Designing an antibody Fv against a ComFB family protein

The target, a late competence development ComFB family protein from Cyanobacteriota: MSFINKPVPHYLNAMEQLAIEEIEQQLEKLPKNIAQSINKHEAIAYTLNRLPPLYATTLEGYSWQQQRARETLKDLISKAASWGIKAAQRKRKACSYGSATTF

The starting Fv, numbered sequentially along each chain: VH: QVQLQETGGGLVQPGASMKLSCKASGFTFTTYDFYWVRQRPGQGLEWVAWIPTDFDTSDYNDKVKGRATITRDTSSNTAYLQMSSLTSEDTAVYYCARENLTATYWGQGTTVTVSS VL: DIVLTQTPLTLPVSPGQRATISCRASQSLSGTSISFLQWYQQKPGQPPKLLVYWGSKLASGVPARFSGSGSGTDFTLTIHPVEPEDFATYFCQQLDSIPYTFGGGTKLEIK

Predicted starting complex, target first:
Amino acid sequence: MSFINKPVPHYLNAMEQLAIEEIEQQLEKLPKNIAQSINKHEAIAYTLNRLPPLYATTLEGYSWQQQRARETLKDLISKAASWGIKAAQRKRKACSYGSATTF
Amino acid sequence: QVQLQETGGGLVQPGASMKLSCKASGFTFTTYDFYWVRQRPGQGLEWVAWIPTDFDTSDYNDKVKGRATITRDTSSNTAYLQMSSLTSEDTAVYYCARENLTATYWGQGTTVTVSS
Amino acid sequence: DIVLTQTPLTLPVSPGQRATISCRASQSLSGTSISFLQWYQQKPGQPPKLLVYWGSKLASGVPARFSGSGSGTDFTLTIHPVEPEDFATYFCQQLDSIPYTFGGGTKLEIK
């Protein structure tokens, strides 16, 4: 039996991966040209800002938080992702070729 | 406790403009969407405009597109609705609301009367 | 935009009876267990008051005689027994997608 239980560096928000997965699944259901026009990072940020954070400091804690969220928060994660995609889609009414300042 | 306060209603002449304010107060850990809903006398509820607090985006009901502008000021936690070219069909009680999936809050409304 | 169609437009009932108000959506409002449909009560001169959220959950302080049910595109608000203070207009609102549209309303009247 291998020992792979190492703590994550400092802390991780288990909700981030759940939000990213849900947004990617919903984008796959859209027409390709529409999905490609959506700023995925803006949709993820919108989504995370409306969901509870699930910080953990160990892989076991992270896994437990993800499992609990999949069982109890699925509809809310899915709806927040849907709202985030729609909000990010609306920002594209006029095309901008300049870049915004980003991290 | 979250509270919403609309101001800026009153009597206006046809063809004039108005600016409504919705000040949100109270403690919040989350971001939310502001939206304006109006109710004409004896009629149902009709969404007017929508703006989230965390993005520069907005949307409008087709009946007000081109003459309405929704904005927000994050430093004062206030949303605004400006409308121009007012007609008697814009006479209504205007409510602001906020929504973040877990809670919906409404203001008390402000009345706009457009009369000749 | 999602269209919500309420029936009936006017519902005469007597106190003590059951009132049933229907809201039909132009697309599904339901996830796995939550429906993104809310019900409001509105009395003249007052803002709408939230009664039901997530399709079937009672808002705080709402009497147990109110209930929401349904899924997919078909939703129902039930009031049983109807009390004198329940005569008002009732609206549904969807939160499935922006913009958050409303049904046309149902006026509950004394028979």

Every structure and effect described here is a computational prediction, and none is measured.

Problem. What happens if the starting design takes heavy D33G, in CDR-H1?

Solution. The result is a large predicted loss. Heavy Asp33 hydrogen-bonds to the target's Tyr46 and forms a salt bridge with its Arg50. Glycine can do neither, which probably explains the loss, although this design's pose is too uncertain to interpret. The starting design remains the parent, the best so far, on which the next design is built.

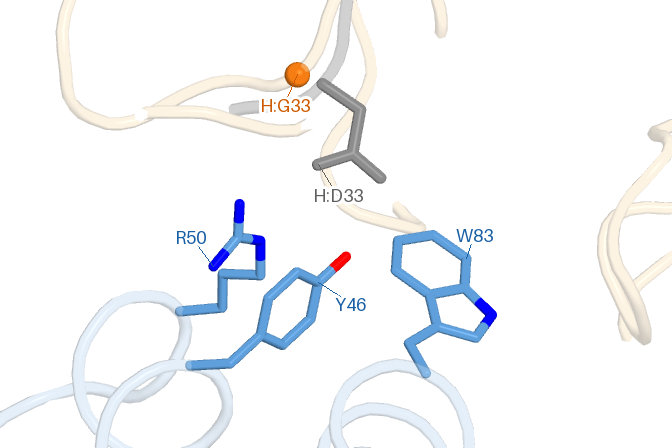
Heavy D33G laid onto the parent's pose near target Tyr46, Arg50 and Trp83, with the old side chain gray, the new one orange and target residues blue. Dashes in these pictures mark polar contacts in a single prediction; the text goes by what most predictions agree on, which may be fewer bonds.

Problem. How does heavy F55M, in CDR-H2, compare with the parent?

Solution. It is predicted to strengthen binding greatly. Phenylalanine packs against the target's Glu42 and Tyr46. Methionine keeps both and also reaches Ala87, Ala88 and Lys91, suggesting that a flexible hydrophobic chain fits between these helical stretches better than a rigid ring. This design becomes the parent.

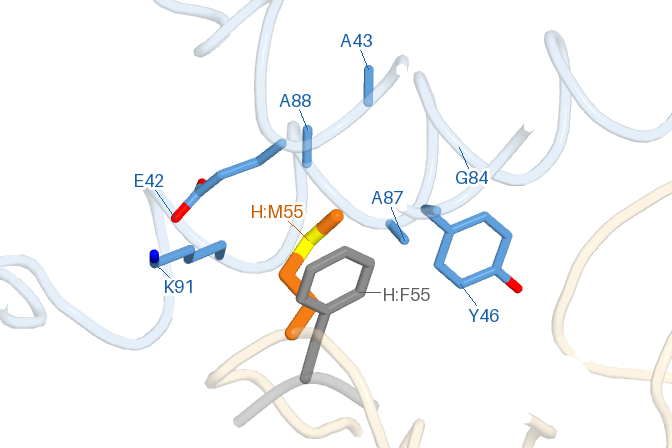
Heavy F55M among target Glu42, Tyr46, Ala87, Ala88 and Lys91.

Problem. What does heavy N100L do in CDR-H3?

Solution. The mutation is predicted to be strongly deleterious. Asparagine only grazes the target's Arg50 and Trp83, whereas leucine presses on Arg50, and heavy Thr31 loses its hold on target Asn49. A nonpolar group against Arg50 may disturb this polar patch. The parent stays.

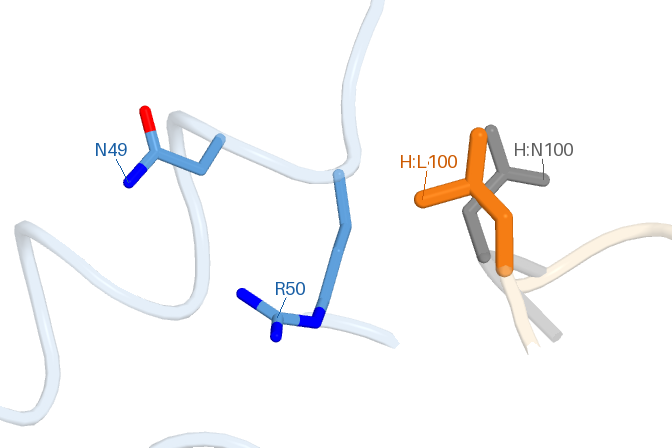
Heavy N100L beside target Asn49 and Arg50.

Problem. What comes of combining light I34R in CDR-L1 with light I98F in CDR-L3?

Solution. Together they give a predicted gain. Light Arg34 retains isoleucine's backbone hydrogen bond and packing with target Asp75, gives up Leu76, and reaches the backbone of Thr72 with a new hydrogen bond. Light Phe98 stays on target Lys86 and trades Arg90 for Trp83, an aromatic partner for its ring. Either mutation could be responsible, and both are carried forward.

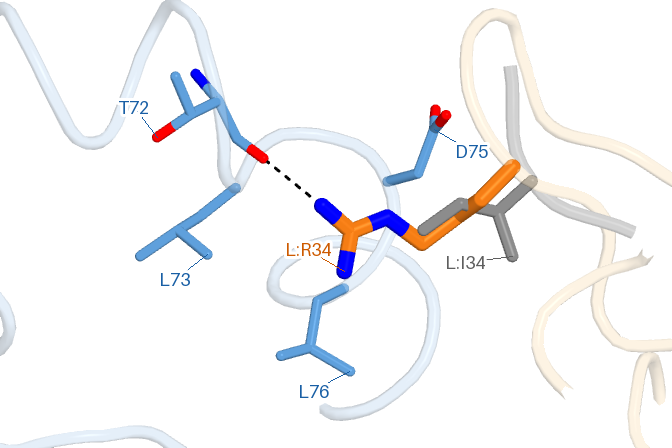
Light I34R near target Thr72, Leu73, Asp75 and Leu76.

Problem. How does heavy N100L fare in this new parent?

Solution. It is again predicted to weaken binding. Leucine packs on the target's Arg50, which asparagine only brushes, and neighboring heavy Leu101 lets go of target Leu76 and Lys79. The added contact may come at the cost of the loop's fit. Asparagine is retained.

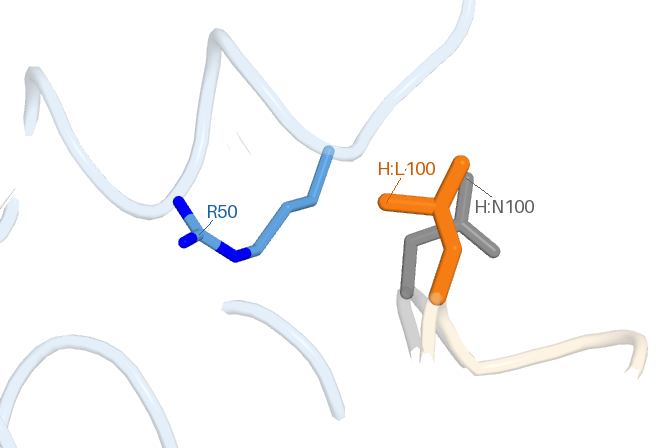
Heavy N100L next to target Arg50.

Problem. And if heavy N100L is accompanied by heavy E99L, also in CDR-H3?

Solution. The pair is predicted to be neutral. Neither glutamate nor leucine at heavy 99 touches the target steadily. Heavy Leu100 now skims target Trp83 and no longer packs on Arg50, while heavy Leu101 gains Trp83. Perhaps leucine at heavy 100 is costly mainly when it leans on Arg50. The parent is unchanged.

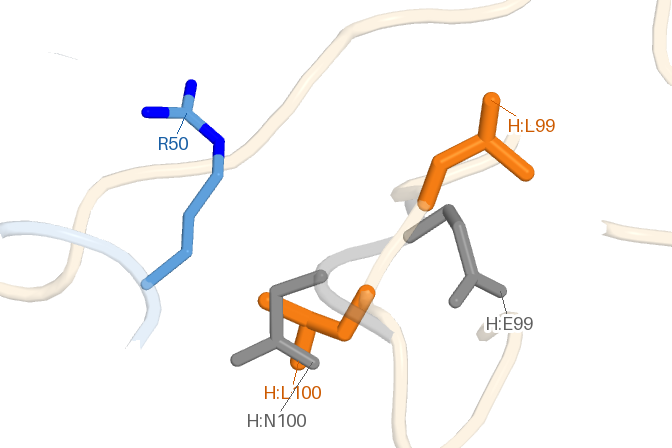
Heavy E99L and N100L with target Arg50.

Problem. What is the effect of light Y100L, in CDR-L3?

Solution. This one is predicted to be beneficial. Tyrosine hardly reaches the target's Trp83, but leucine packs against it, and heavy Glu99 and Leu101 join in. Heavy Asp59 also gains packing on target Lys86. The smaller side chain plausibly lets both chains close around the tryptophan. This design is the new parent.

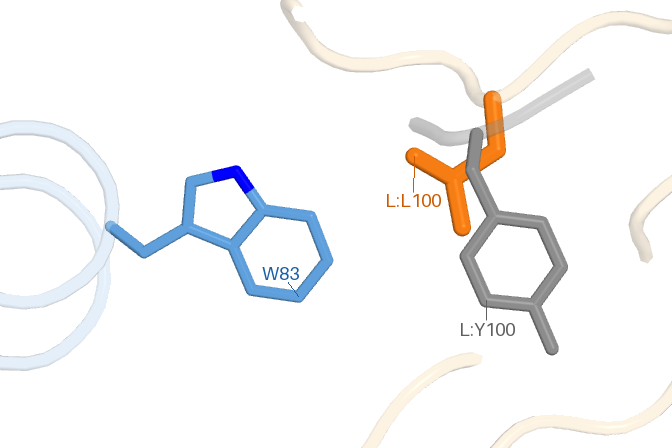
Light Y100L beside target Trp83.

Problem. What follows from heavy D59N in CDR-H2 together with light F98I in CDR-L3?

Solution. A predicted loss follows. Heavy Asp59 packs on target Lys86 and forms a salt bridge with it; neutral asparagine does neither and only grazes Lys91. Light Ile98 keeps the contacts with target Trp83 and Lys86, adding Ala87 and a backbone hydrogen bond to Lys86. The missing charge is a plausible cause, but the mutations are not separated here, and neither is kept.

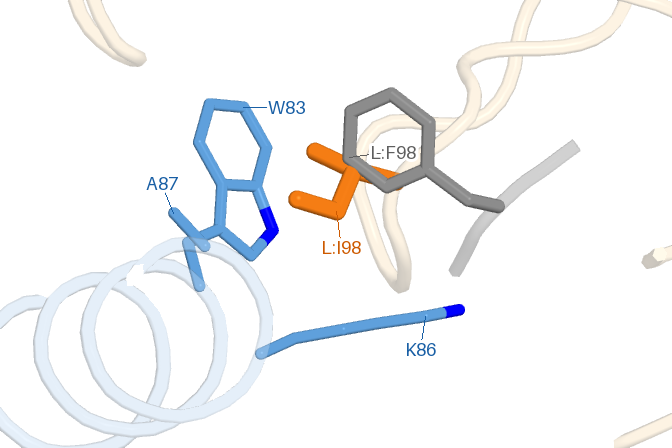
Light F98I near target Trp83, Lys86 and Ala87, with the parent laid onto the new pose.

Problem. How does light F36L, in CDR-L1, affect the design?

Solution. It is predicted to weaken binding sharply. Phenylalanine spans the target's Asp75, Leu76 and Lys79, while leucine reaches only Lys79. Light Ser30 loses its hydrogen bond to Lys79, and light Thr32 and Ser33 lose their backbone bonds to Asp75. The ring appears to seat the whole loop on this helix, and it stays.

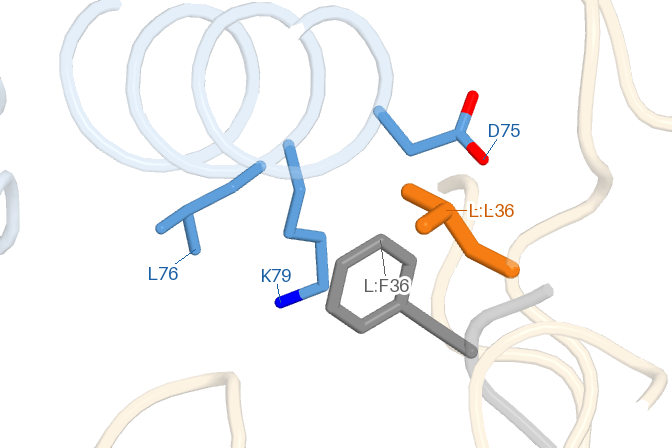
Light F36L facing target Asp75, Leu76 and Lys79.

Problem. What about light L95I, in CDR-L3?

Solution. The swap is predicted to be deleterious. Both isomers pack on the target's Trp83 and make a backbone hydrogen bond to it, so their own contacts do not explain the result. Isoleucine branches closer to the backbone and may nudge its neighbors, since light Phe36 loses target Leu76 and light Ser30 loses Lys79. Leucine remains.

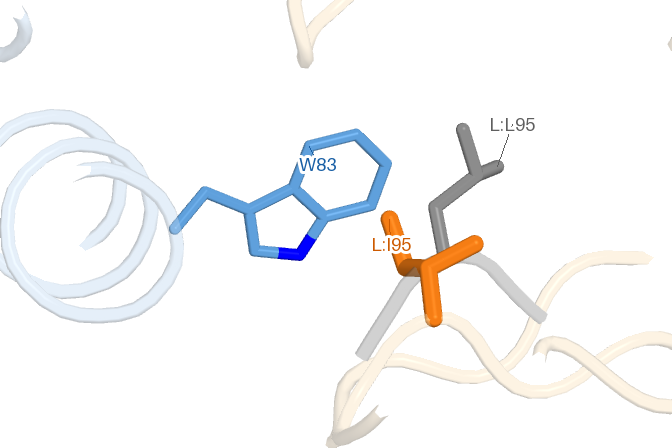
Light L95I against target Trp83.

Problem. What happens when light F36L is paired with light W54Y, in CDR-L2?

Solution. The predicted loss is large. Light Leu36 again holds only target Lys79. Light Tyr54 covers Asp75, Leu76 and Lys79, where tryptophan merely brushes Leu76, yet the hydrogen bonds from light Ser30 and Thr32 are still lost. A ring supplied from another loop apparently cannot stand in for light Phe36. Neither mutation is adopted.

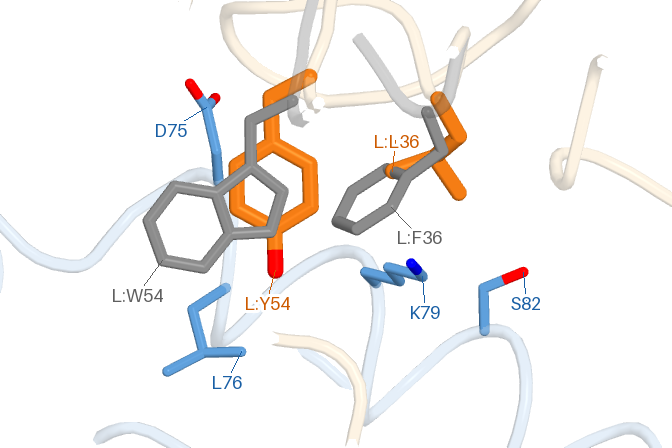
Light F36L and W54Y near target Asp75, Leu76, Lys79 and Ser82, with the parent laid onto the new pose.

Problem. How do heavy T31S in CDR-H1 and heavy L101D in CDR-H3 fare together?

Solution. They are predicted to weaken binding greatly. Serine lacks threonine's methyl group and loses the packing on target Asn49. Aspartate forms a salt bridge with target Lys79 but gives up leucine's packing on Lys79, Ala80 and Trp83. A charge probably suits that largely nonpolar surface poorly, though either mutation may contribute. The parent stands.

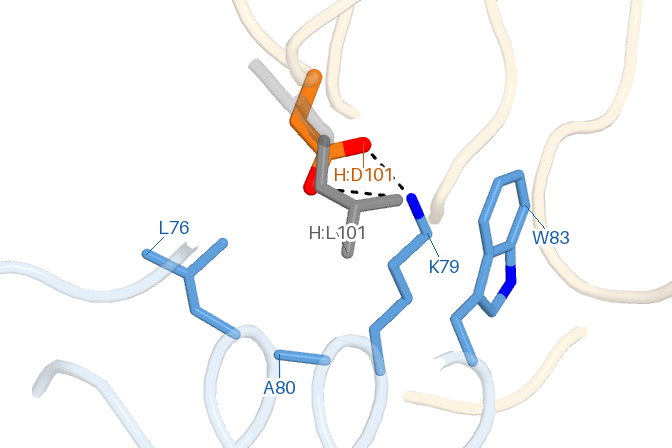
Heavy L101D among target Leu76, Lys79, Ala80 and Trp83.

Problem. What does light F36Y do in CDR-L1?

Solution. It brings a large predicted loss. Tyrosine still packs on target Asp75 and Lys79, and adds hydrogen bonds to their backbones and to Ser78. However, it loses Leu76, while light Ser30 and Asp96 lose hydrogen bonds to Lys79 and light Arg34 loses its bond to Thr72. Accommodating the hydroxyl seems to displace the surrounding loops, so phenylalanine stays.

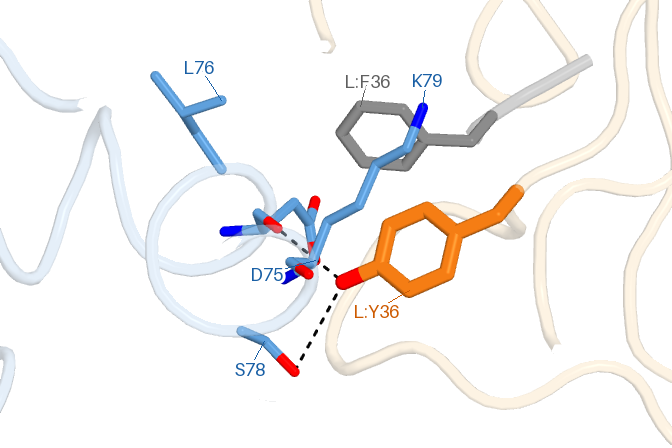
Light F36Y near target Asp75, Leu76, Ser78 and Lys79.

Problem. What results from light R34S in CDR-L1 with light F98R in CDR-L3?

Solution. The combination is predicted to be strongly deleterious. Light Ser34 keeps the contacts with target Asp75 and adds a hydrogen bond there, but no longer reaches Thr72. Light Arg98 loses target Trp83 and, despite a new backbone hydrogen bond, puts a positive charge beside Lys86. Either change could account for the loss, and both are discarded.

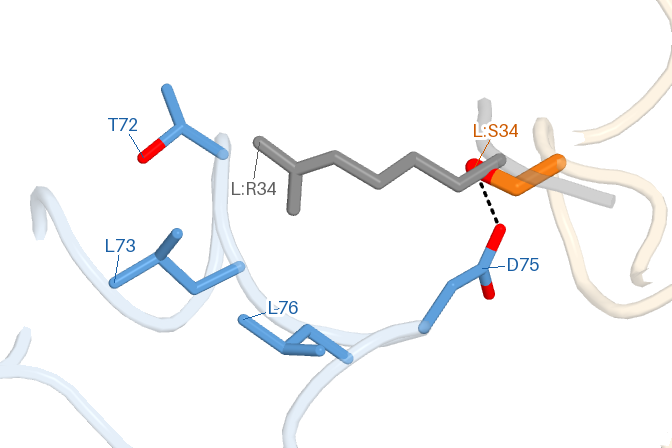
Light R34S near target Thr72, Leu73, Asp75 and Leu76.

Problem. How does light T32K, in CDR-L1, compare with the parent?

Solution. It is predicted to leave binding about the same. Threonine and lysine both hydrogen-bond to target Asp75 through their backbone, which may be why the side chain matters little. Lysine forms no salt bridge, and light Arg34 loses its packing on Asp75. The parent is kept.

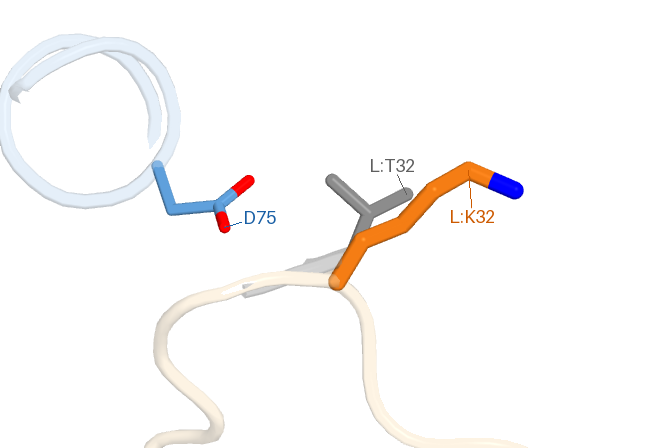
Light T32K beside target Asp75.

The best design overall carries heavy F55M and light I34R, I98F and Y100L, with a confidently modelled interface and a large predicted gain over the start.

Its sequence: VH: QVQLQETGGGLVQPGASMKLSCKASGFTFTTYDFYWVRQRPGQGLEWVAWIPTDMDTSDYNDKVKGRATITRDTSSNTAYLQMSSLTSEDTAVYYCARENLTATYWGQGTTVTVSS VL: DIVLTQTPLTLPVSPGQRATISCRASQSLSGTSRSFLQWYQQKPGQPPKLLVYWGSKLASGVPARFSGSGSGTDFTLTIHPVEPEDFATYFCQQLDSFPLTFGGGTKLEIK

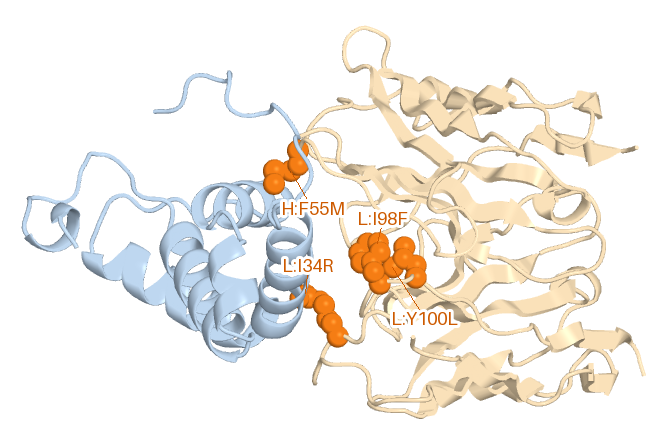
The final complex, with the target pale blue, the binder pale orange and side chains that differ from the start as orange spheres.

What does this target want from a binder? Around its Tyr46 and Arg50, the predictions favor aspartate at heavy 33, alongside the salt bridge from heavy Asp54, and flexible methionine at heavy 55 reaching across to target Ala87 and Ala88. Around target Trp83 they favor nonpolar packing, with leucine at light 95 and light 100. Heavy Leu101, light Phe98 and the salt bridge from heavy Asp59 to target Lys86 also belong to the favored set, although they are changed only in pairs.

Along the target's Asp75, Leu76 and Lys79, the predictions favor phenylalanine at light 36, supported by CDR-L1 hydrogen bonds and a salt bridge from light Asp96. Light Arg34 extends that grip to target Thr72, though its own contribution is not isolated. They disfavor glycine at heavy 33, leucine or tyrosine at light 36, isoleucine at light 95, leucine alone at heavy 100 and, less certainly, new charges at heavy 101 or light 98. Above all, they favor added contacts that leave the neighboring loops seated on the target.